The target is a resolvase/invertase-type recombinase catalytic domain-containing protein from Chloroflexi bacterium ADurb.Bin360: MDELNLTGKRIAFYTRSRDLEPDFGRAMQEDGCADFVTRHGGSITQRFADVKVSGEYPHAFPGLTALEQACIAGEVDYIVVYSSDRIMRNRAQWSHLHAILDTGVEILFATENLVLQRSPETA

The starting binder is a nanobody, numbered sequentially along its chain: QVQLQESGGGLEQAGDSLRLSCAASGLTLSTNNMGWFRQAPGKEREFVAYIISSLGAIYYTNSVKGRFTISRDNAKNTVYLQMNSLKPEDTAVYYCARSRTDGLGVFRLPDFYWGQGTQVTVSS

Predicted structure:
């Protein structure tokens, strides 16, 4: 009824980490998201990543771009992200979020226990 | 000064529906991001549902997804929370909130303007 059920769903993990300790940060985020998804009956089926280089202000997110394309292609049911700041903090990410949400894919935030979805009023 | 007025709270039976309204007024047009929090007795205020106008998107806490629907009438500057399939654990004071910023995050409670709250009580 109101419980999230991810059984049989195609679930894309997205992460953004810094290059100084990219394996540790990525592993922690992936472990948290995998635990969240498993508790709801699912498993991560695809993985996408971006790495922020120290001292750089990125304006391109190739991992997020690839994730967007997978959503447009109808290959993704849910995206799981560790926390909202991984995908929303940089305004350059917002156009990707618009495109992803337009496909009907929903974004799950594991640590915040939230779901983000397209508003039916703005379709 | 921004003011938020909630209405529509009441006593319901489990399984019933209830619709809350929140009218916003004031001179400062700080943001279009609005939503609902709730606070049960002895618990911290928790997030329920929130509209991100700049993204045309909605956050829900997972425990209400599929049961509660947030909507907005921009002409009336009013936000609604349609609560279906009510459960006793939904019993709380429901607060309307309006963000002081146009950011996408919903997690900094001091960054909101708050209403006075409306009581929702759900008996089994």
């Amino acid at each position: 009824m109101d419980e999230l059920n991810l059984t049989g769903k195609r679930i894309a993990f997205y992460t953004r980490s810094r290059d100084l300790e990219p394996d540790f940060g990525r592993a922690m985020q992936e472990d948290g998201c995998a635990d969240f998804v498993t508790r709801h009956g699912g498993s991560i089926t695809q993985r996408f990543a971006d790495v922020k280089v120290s001292g750089e202000y990125p304006h391109a997110f190739p991992g997020l771009t690839a994730l967007e394309q997978a959503c447009i292609a109808g290959e993704v049911d849910y995206i799981v992200v560790y926390s909202s700041d991984r995908i929303m903090r940089n305004r350059a990410q917002w156009s990707h979020l618009h495109a992803i949400l337009d496909t009907g894919v929903e974004i799950l935030f594991a640590t915040e226990n939230l779901v983000l979805q397209r508003s039916p009023e703005t379709a | 000064q921004v003011q938020l007025q909630e209405s529509g709270g009441g006593l319901e039976q489990a399984g019933d529906s209830l619709r809350l309204s929140c009218a916003a007024s004031g001179l400062t047009l700080s943001t279009n991001n609005m939503g609902w929090f709730r606070q049960a007795p002895g618990k911290e205020r928790e997030f329920v549902a929130y509209i991100i106008s700049s993204l045309g998107a909605i956050y829900y806490t997972n425990s209400v997804k599929g049961r509660f629907t947030i909507s907005r009438d921009n002409a009336k500057n009013t936000v609604y929370l349609q609560m279906n399939s009510l459960k006793p654990e939904d019993t709380a004071v429901y607060y309307c909130a309006r963000s002081r910023t146009d950011g996408l995050g919903v997690f900094r409670l001091p960054d909101f303007y708050w209403g006075q709250g409306t009581q929702v009580t759900v008996s089994s």

The site centres on the target's strand from Asn113 to Arg118, which pairs backbone to backbone with the nanobody's Ile58, Tyr60 and Asn62. Beside it, the target's Met88, Trp94, Leu97, His98 and Leu101 form a mostly hydrophobic surface facing CDR2 and CDR3. All structures and binding outcomes here are computed, not measured.

## Round 1: L55V

Leu55 in CDR2 packs against the target's Leu97, His98 and Leu101, and its backbone hydrogen-bonds to Arg118. With valine, the modelled interaction gets much weaker. No reliable pose emerges, perhaps because the shorter side chain cannot reach across that helix.

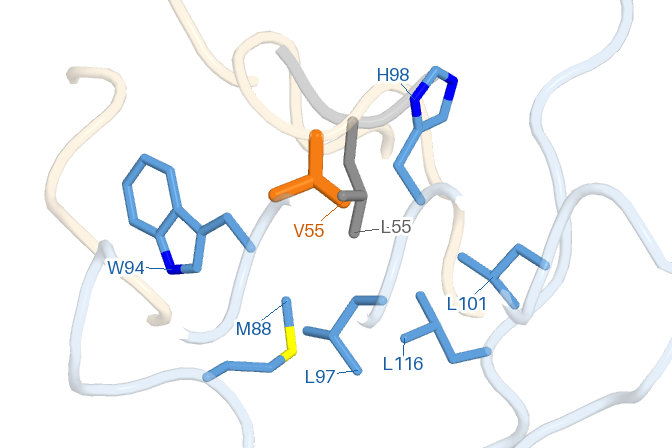
L55V near the target's Leu97, His98 and Leu101, with the old side chain gray, the new one orange and target residues blue. Only one of the repeated predictions is pictured each time, with dashes for its possible hydrogen bonds; the text follows the consensus of the predictions, so the two can differ.

## Round 2: S53V

Ser53, also in CDR2, has no persistent contact with the target. Valine is predicted to improve binding, and this variant becomes the current lead. Val53 makes no persistent contact either, so the interface does not explain the gain; an effect on loop shape is one possibility.

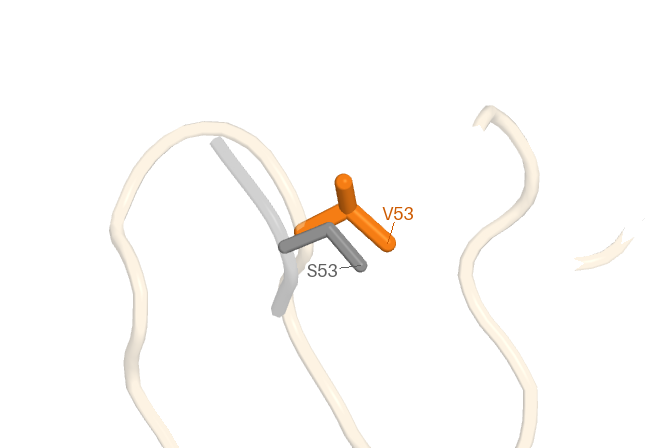
S53V, with no target residue near enough to draw.

## Round 3: F107Q

Phe107 in CDR3 rests on the target's Leu114. The glutamine variant ranks about level with the current lead and is not kept. Gln107 makes no lasting contact, but the nanobody's Val106 now meets Leu114, which may make up for the missing ring.

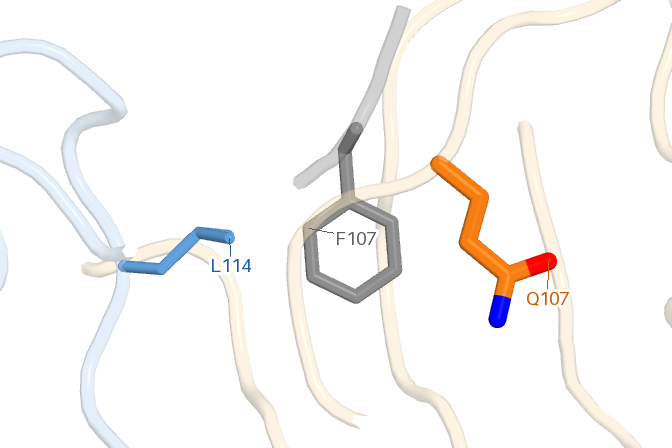
F107Q beside the target's Leu114.

## Round 4: Y59R

Tyr59 in CDR2 lies against the target's Met88, Phe109, Leu114 and Leu116. Arginine is predicted to impair binding severely. The complex cannot be modelled with confidence, plausibly because a charge is costly to bury among these nonpolar residues.

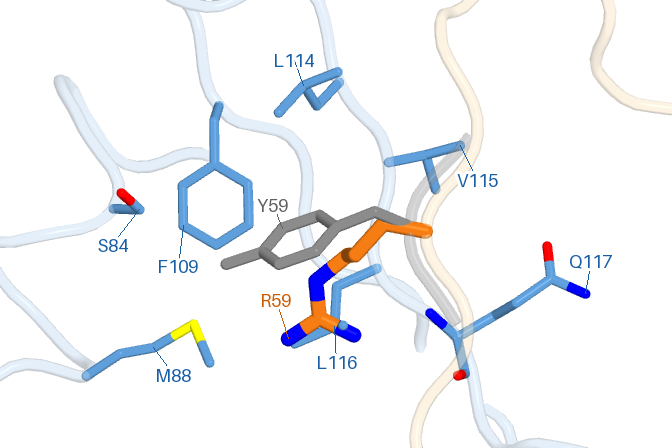
Y59R among the target's Met88, Phe109, Leu114 and Leu116.

## Round 5: A57M

Ala57 in CDR2 touches the target's Leu116. Methionine ranks far lower. It reaches Leu97, His98 and Leu101 as well, but the nanobody's Leu55 loses Leu97, and its Lys65 loses a hydrogen bond to the target's Gln117. The longer side chain seems to compete for space that Leu55 already fills.

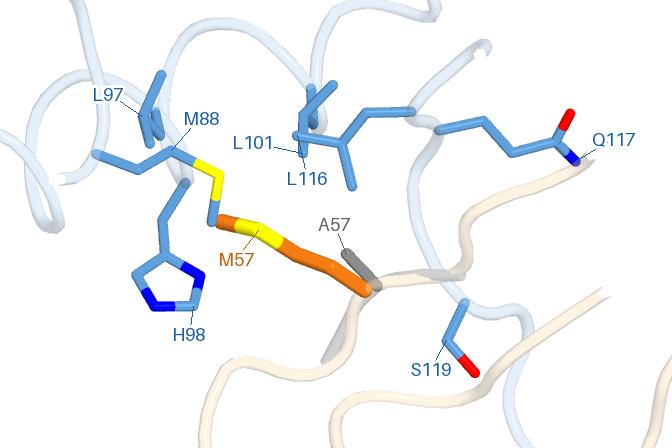
A57M with the target's Leu97, His98, Leu101 and Leu116.

## Round 6: L55Y

In the current lead, Leu55 contacts the target's Trp94 along with Leu97, His98, Leu101 and Arg118. Tyrosine makes the modelled interaction much weaker. There is no dependable pose to inspect, but a rigid ring with a polar tip may fit poorly against this helix.

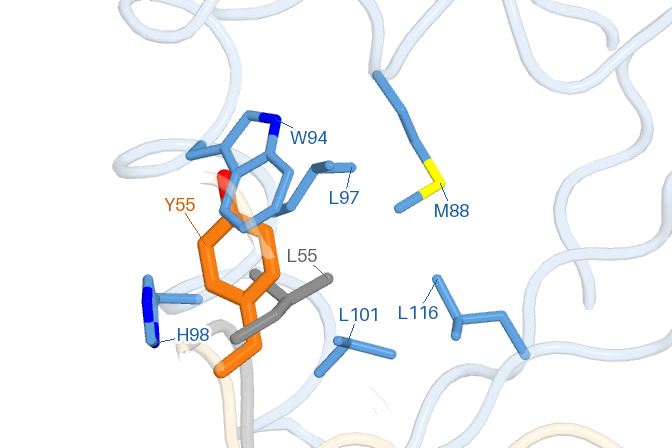
L55Y near the target's Trp94, Leu97, His98 and Leu101.

## Round 7: I52T

Ile52 in CDR2 leans on the target's Trp94. The threonine variant ranks far below the current lead and yields no trustworthy pose. Threonine keeps the branching but is smaller and polar, so it probably covers the indole ring less well.

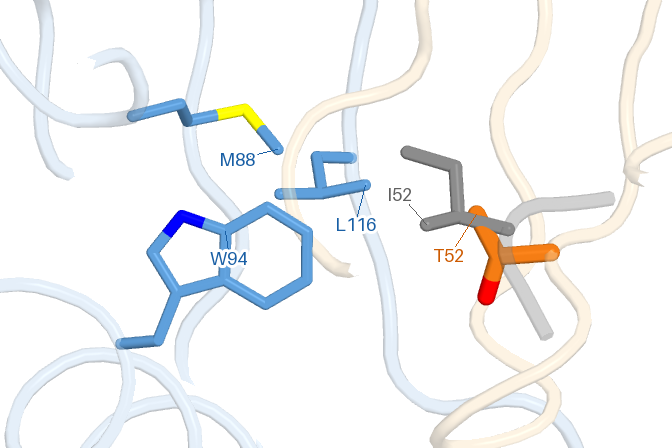
I52T near the target's Met88, Trp94 and Leu116.

## Round 8: Y59T

This replacement removes the Tyr59 ring from the target's Met88, Phe109, Leu114 and Leu116. Predicted binding is essentially unchanged, and tyrosine stays. Thr59 keeps Leu116 and hydrogen-bonds to the backbone of Val115, while the nanobody's Phe107 picks up the target's Ser84. These gains may offset the lost packing, suggesting that arginine's problem was its charge or length.

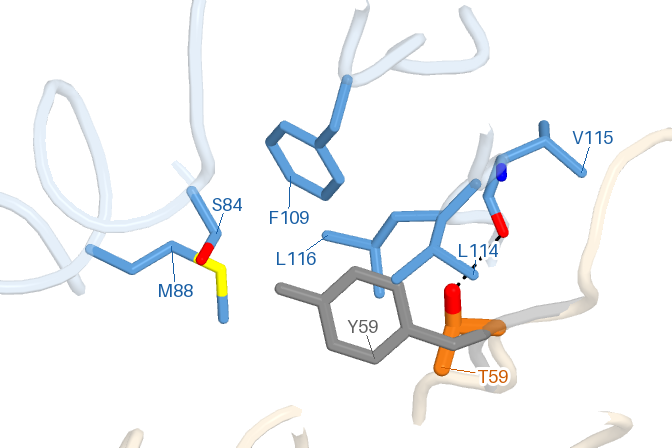
Y59T with the target's Leu114, Val115 and Leu116.

## Round 9: I52M

Methionine takes the place of Ile52 against the target's Trp94. The modelled interaction gets weaker, though less drastically than with threonine. Met52 touches both Trp94 and Met88, and the nanobody's Asn62 gains a hydrogen bond to the target's Asn113 backbone. Added contacts do not account for a decline; isoleucine may simply offer the best mix of hydrophobicity and rigidity.

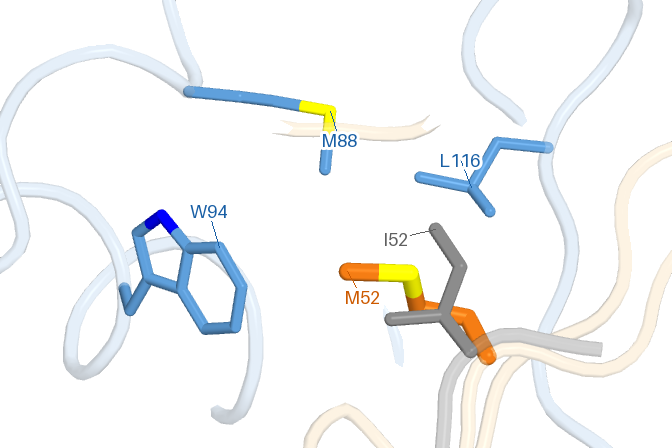
I52M beside the target's Met88 and Trp94.

## Round 10: G105R

Gly105 in CDR3 only grazes the target's Ser84 and Met88. Arginine is predicted to impair binding sharply, leaving the docking uncertain. A long, charged side chain may be hard to accommodate so close to the target.

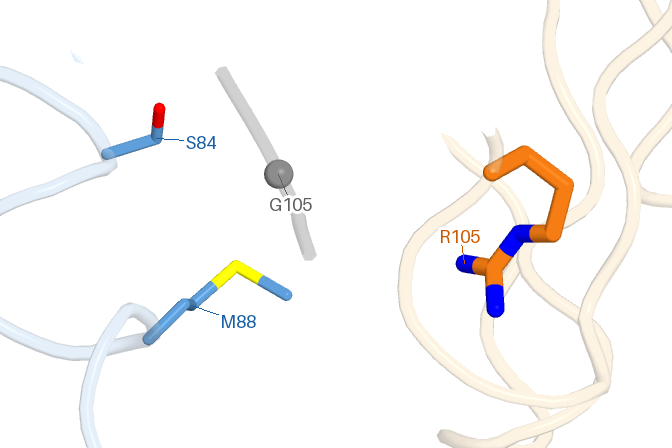
G105R near the target's Ser84 and Met88.

## Round 11: L55V

Valine again replaces Leu55 on the target's Trp94, Leu97, His98 and Leu101, now with Val53 present. The variant ranks far lower. Val55 still meets Trp94 and Leu97, and its backbone hydrogen-bonds to His98, but Leu101 is lost and the pose shifts. The nanobody's Gly56, Lys65 and Lys87 lose polar links to the target's Arg118, Gln117 and Glu3, respectively. Leucine's extra reach probably helps keep the binder in position.

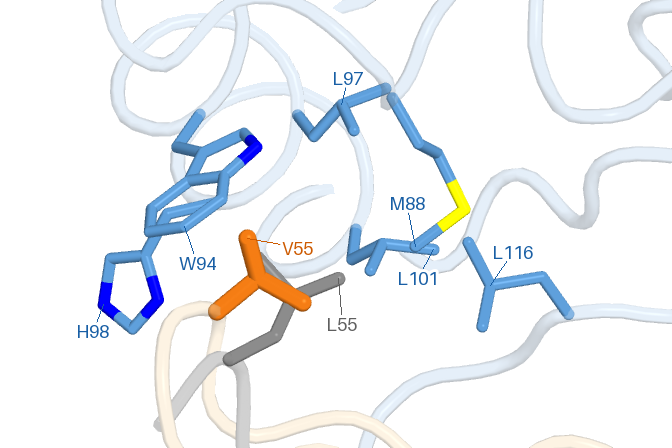
L55V with the target's Trp94, Leu97, His98 and Leu101.

## Round 12: G105N

Asparagine replaces Gly105, which sits lightly against the target's Ser84 and Met88. The ranking hardly moves, and glycine is retained. Asn105 finds no stable partner, the nanobody's Leu55 leaves the target's His98, and both Leu55 and Gly56 lose their backbone bonds to Arg118. Those contacts look dispensable, and position 105 apparently accepts a modest, neutral side chain.

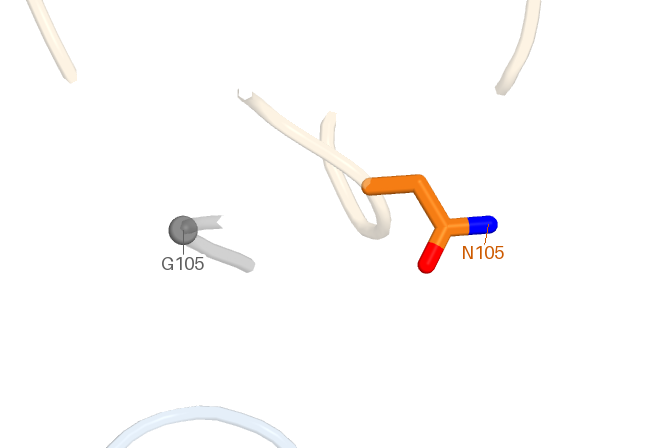
G105N, with no target residue within drawing range.

## Round 13: G56S

The backbone of Gly56 in CDR2 hydrogen-bonds to the target's Arg118 and Ser119. Serine leaves the modelled interaction about as strong and is not carried forward. The Ser119 bond survives, while positions 55 and 56 both release Arg118, again suggesting that this arginine contributes little.

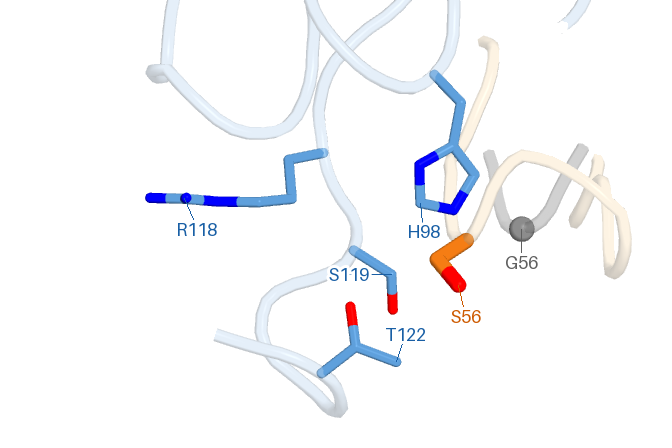
G56S near the target's Arg118, Ser119 and Thr122.

## Round 14: I58T

Ile58 in CDR2 pairs with the backbone of the target's Gln117 and packs against Ser119. Threonine is predicted to impair binding. Both contacts persist, and new hydrogen bonds link the nanobody's Gly56 and Ala57 to Ser119 and its Asn62 to Asn113. The contacts leave the loss unexplained, though threonine does bury less nonpolar surface.

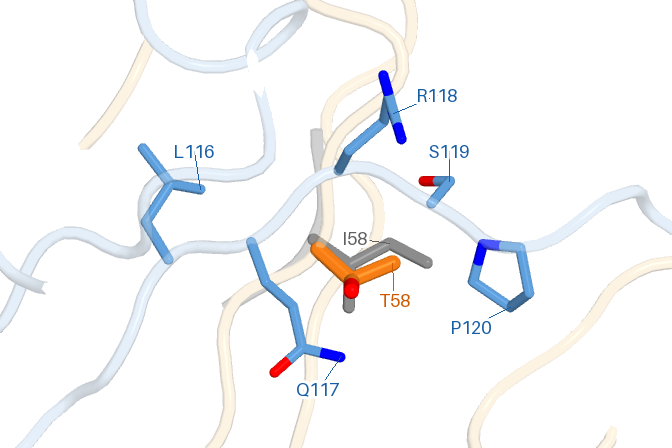
I58T beside the target's Gln117 and Ser119.

## Round 15: V106P

Val106 in CDR3 sits against the target's Asp85. With proline the modelled interaction gets stronger, and the replacement is kept. Pro106 touches the same residue, while the nanobody's Leu55 and Gly56 give up their bonds to Arg118. Since no contact is gained, proline may help by stiffening CDR3 in a suitable shape.

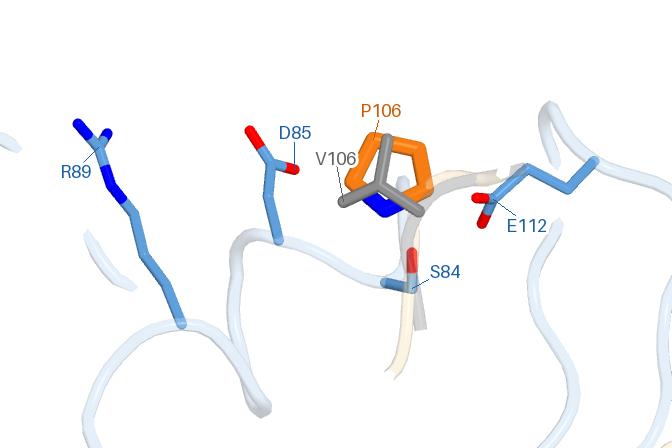
V106P near the target's Ser84, Asp85, Arg89 and Glu112.

## What this target wants

The best design, S53V/V106P, ranks far above the start and has a confidently modelled interface: QVQLQESGGGLEQAGDSLRLSCAASGLTLSTNNMGWFRQAPGKEREFVAYIIVSLGAIYYTNSVKGRFTISRDNAKNTVYLQMNSLKPEDTAVYYCARSRTDGLGPFRLPDFYWGQGTQVTVSS

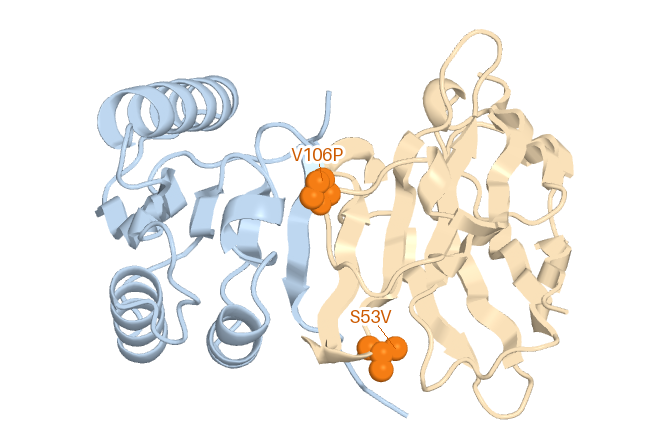
The final complex, with the target pale blue, the binder pale orange and the side chains changed from the start as orange spheres.

The predictions favor a binder whose residues 56 to 62 run along the target's Asn113 to Ser119, held by backbone hydrogen bonds. In the final model, the nanobody's Phe47 covers the target's Leu114, Lys65 forms a salt bridge with Glu106, and Leu104 packs on Met88 and Trp94; none of these three was varied.

Around that strand, the models prefer closely fitted hydrophobic side chains on the binder: isoleucine at 52 against the target's Trp94, leucine at 55 against Trp94 and Leu97, a small alanine at 57 against Leu116, and isoleucine at 58. Position 59 takes tyrosine or threonine. Valine at 53 and proline at 106 are favored, possibly for shaping the loops.

The predictions argue against arginine at 59 or 105, extra bulk at 57, a shorter or aromatic residue at 55, and threonine at 52 or 58. Hydrogen bonds to the target's Arg118 appear optional, and extra contacts alone do not make a design rank higher.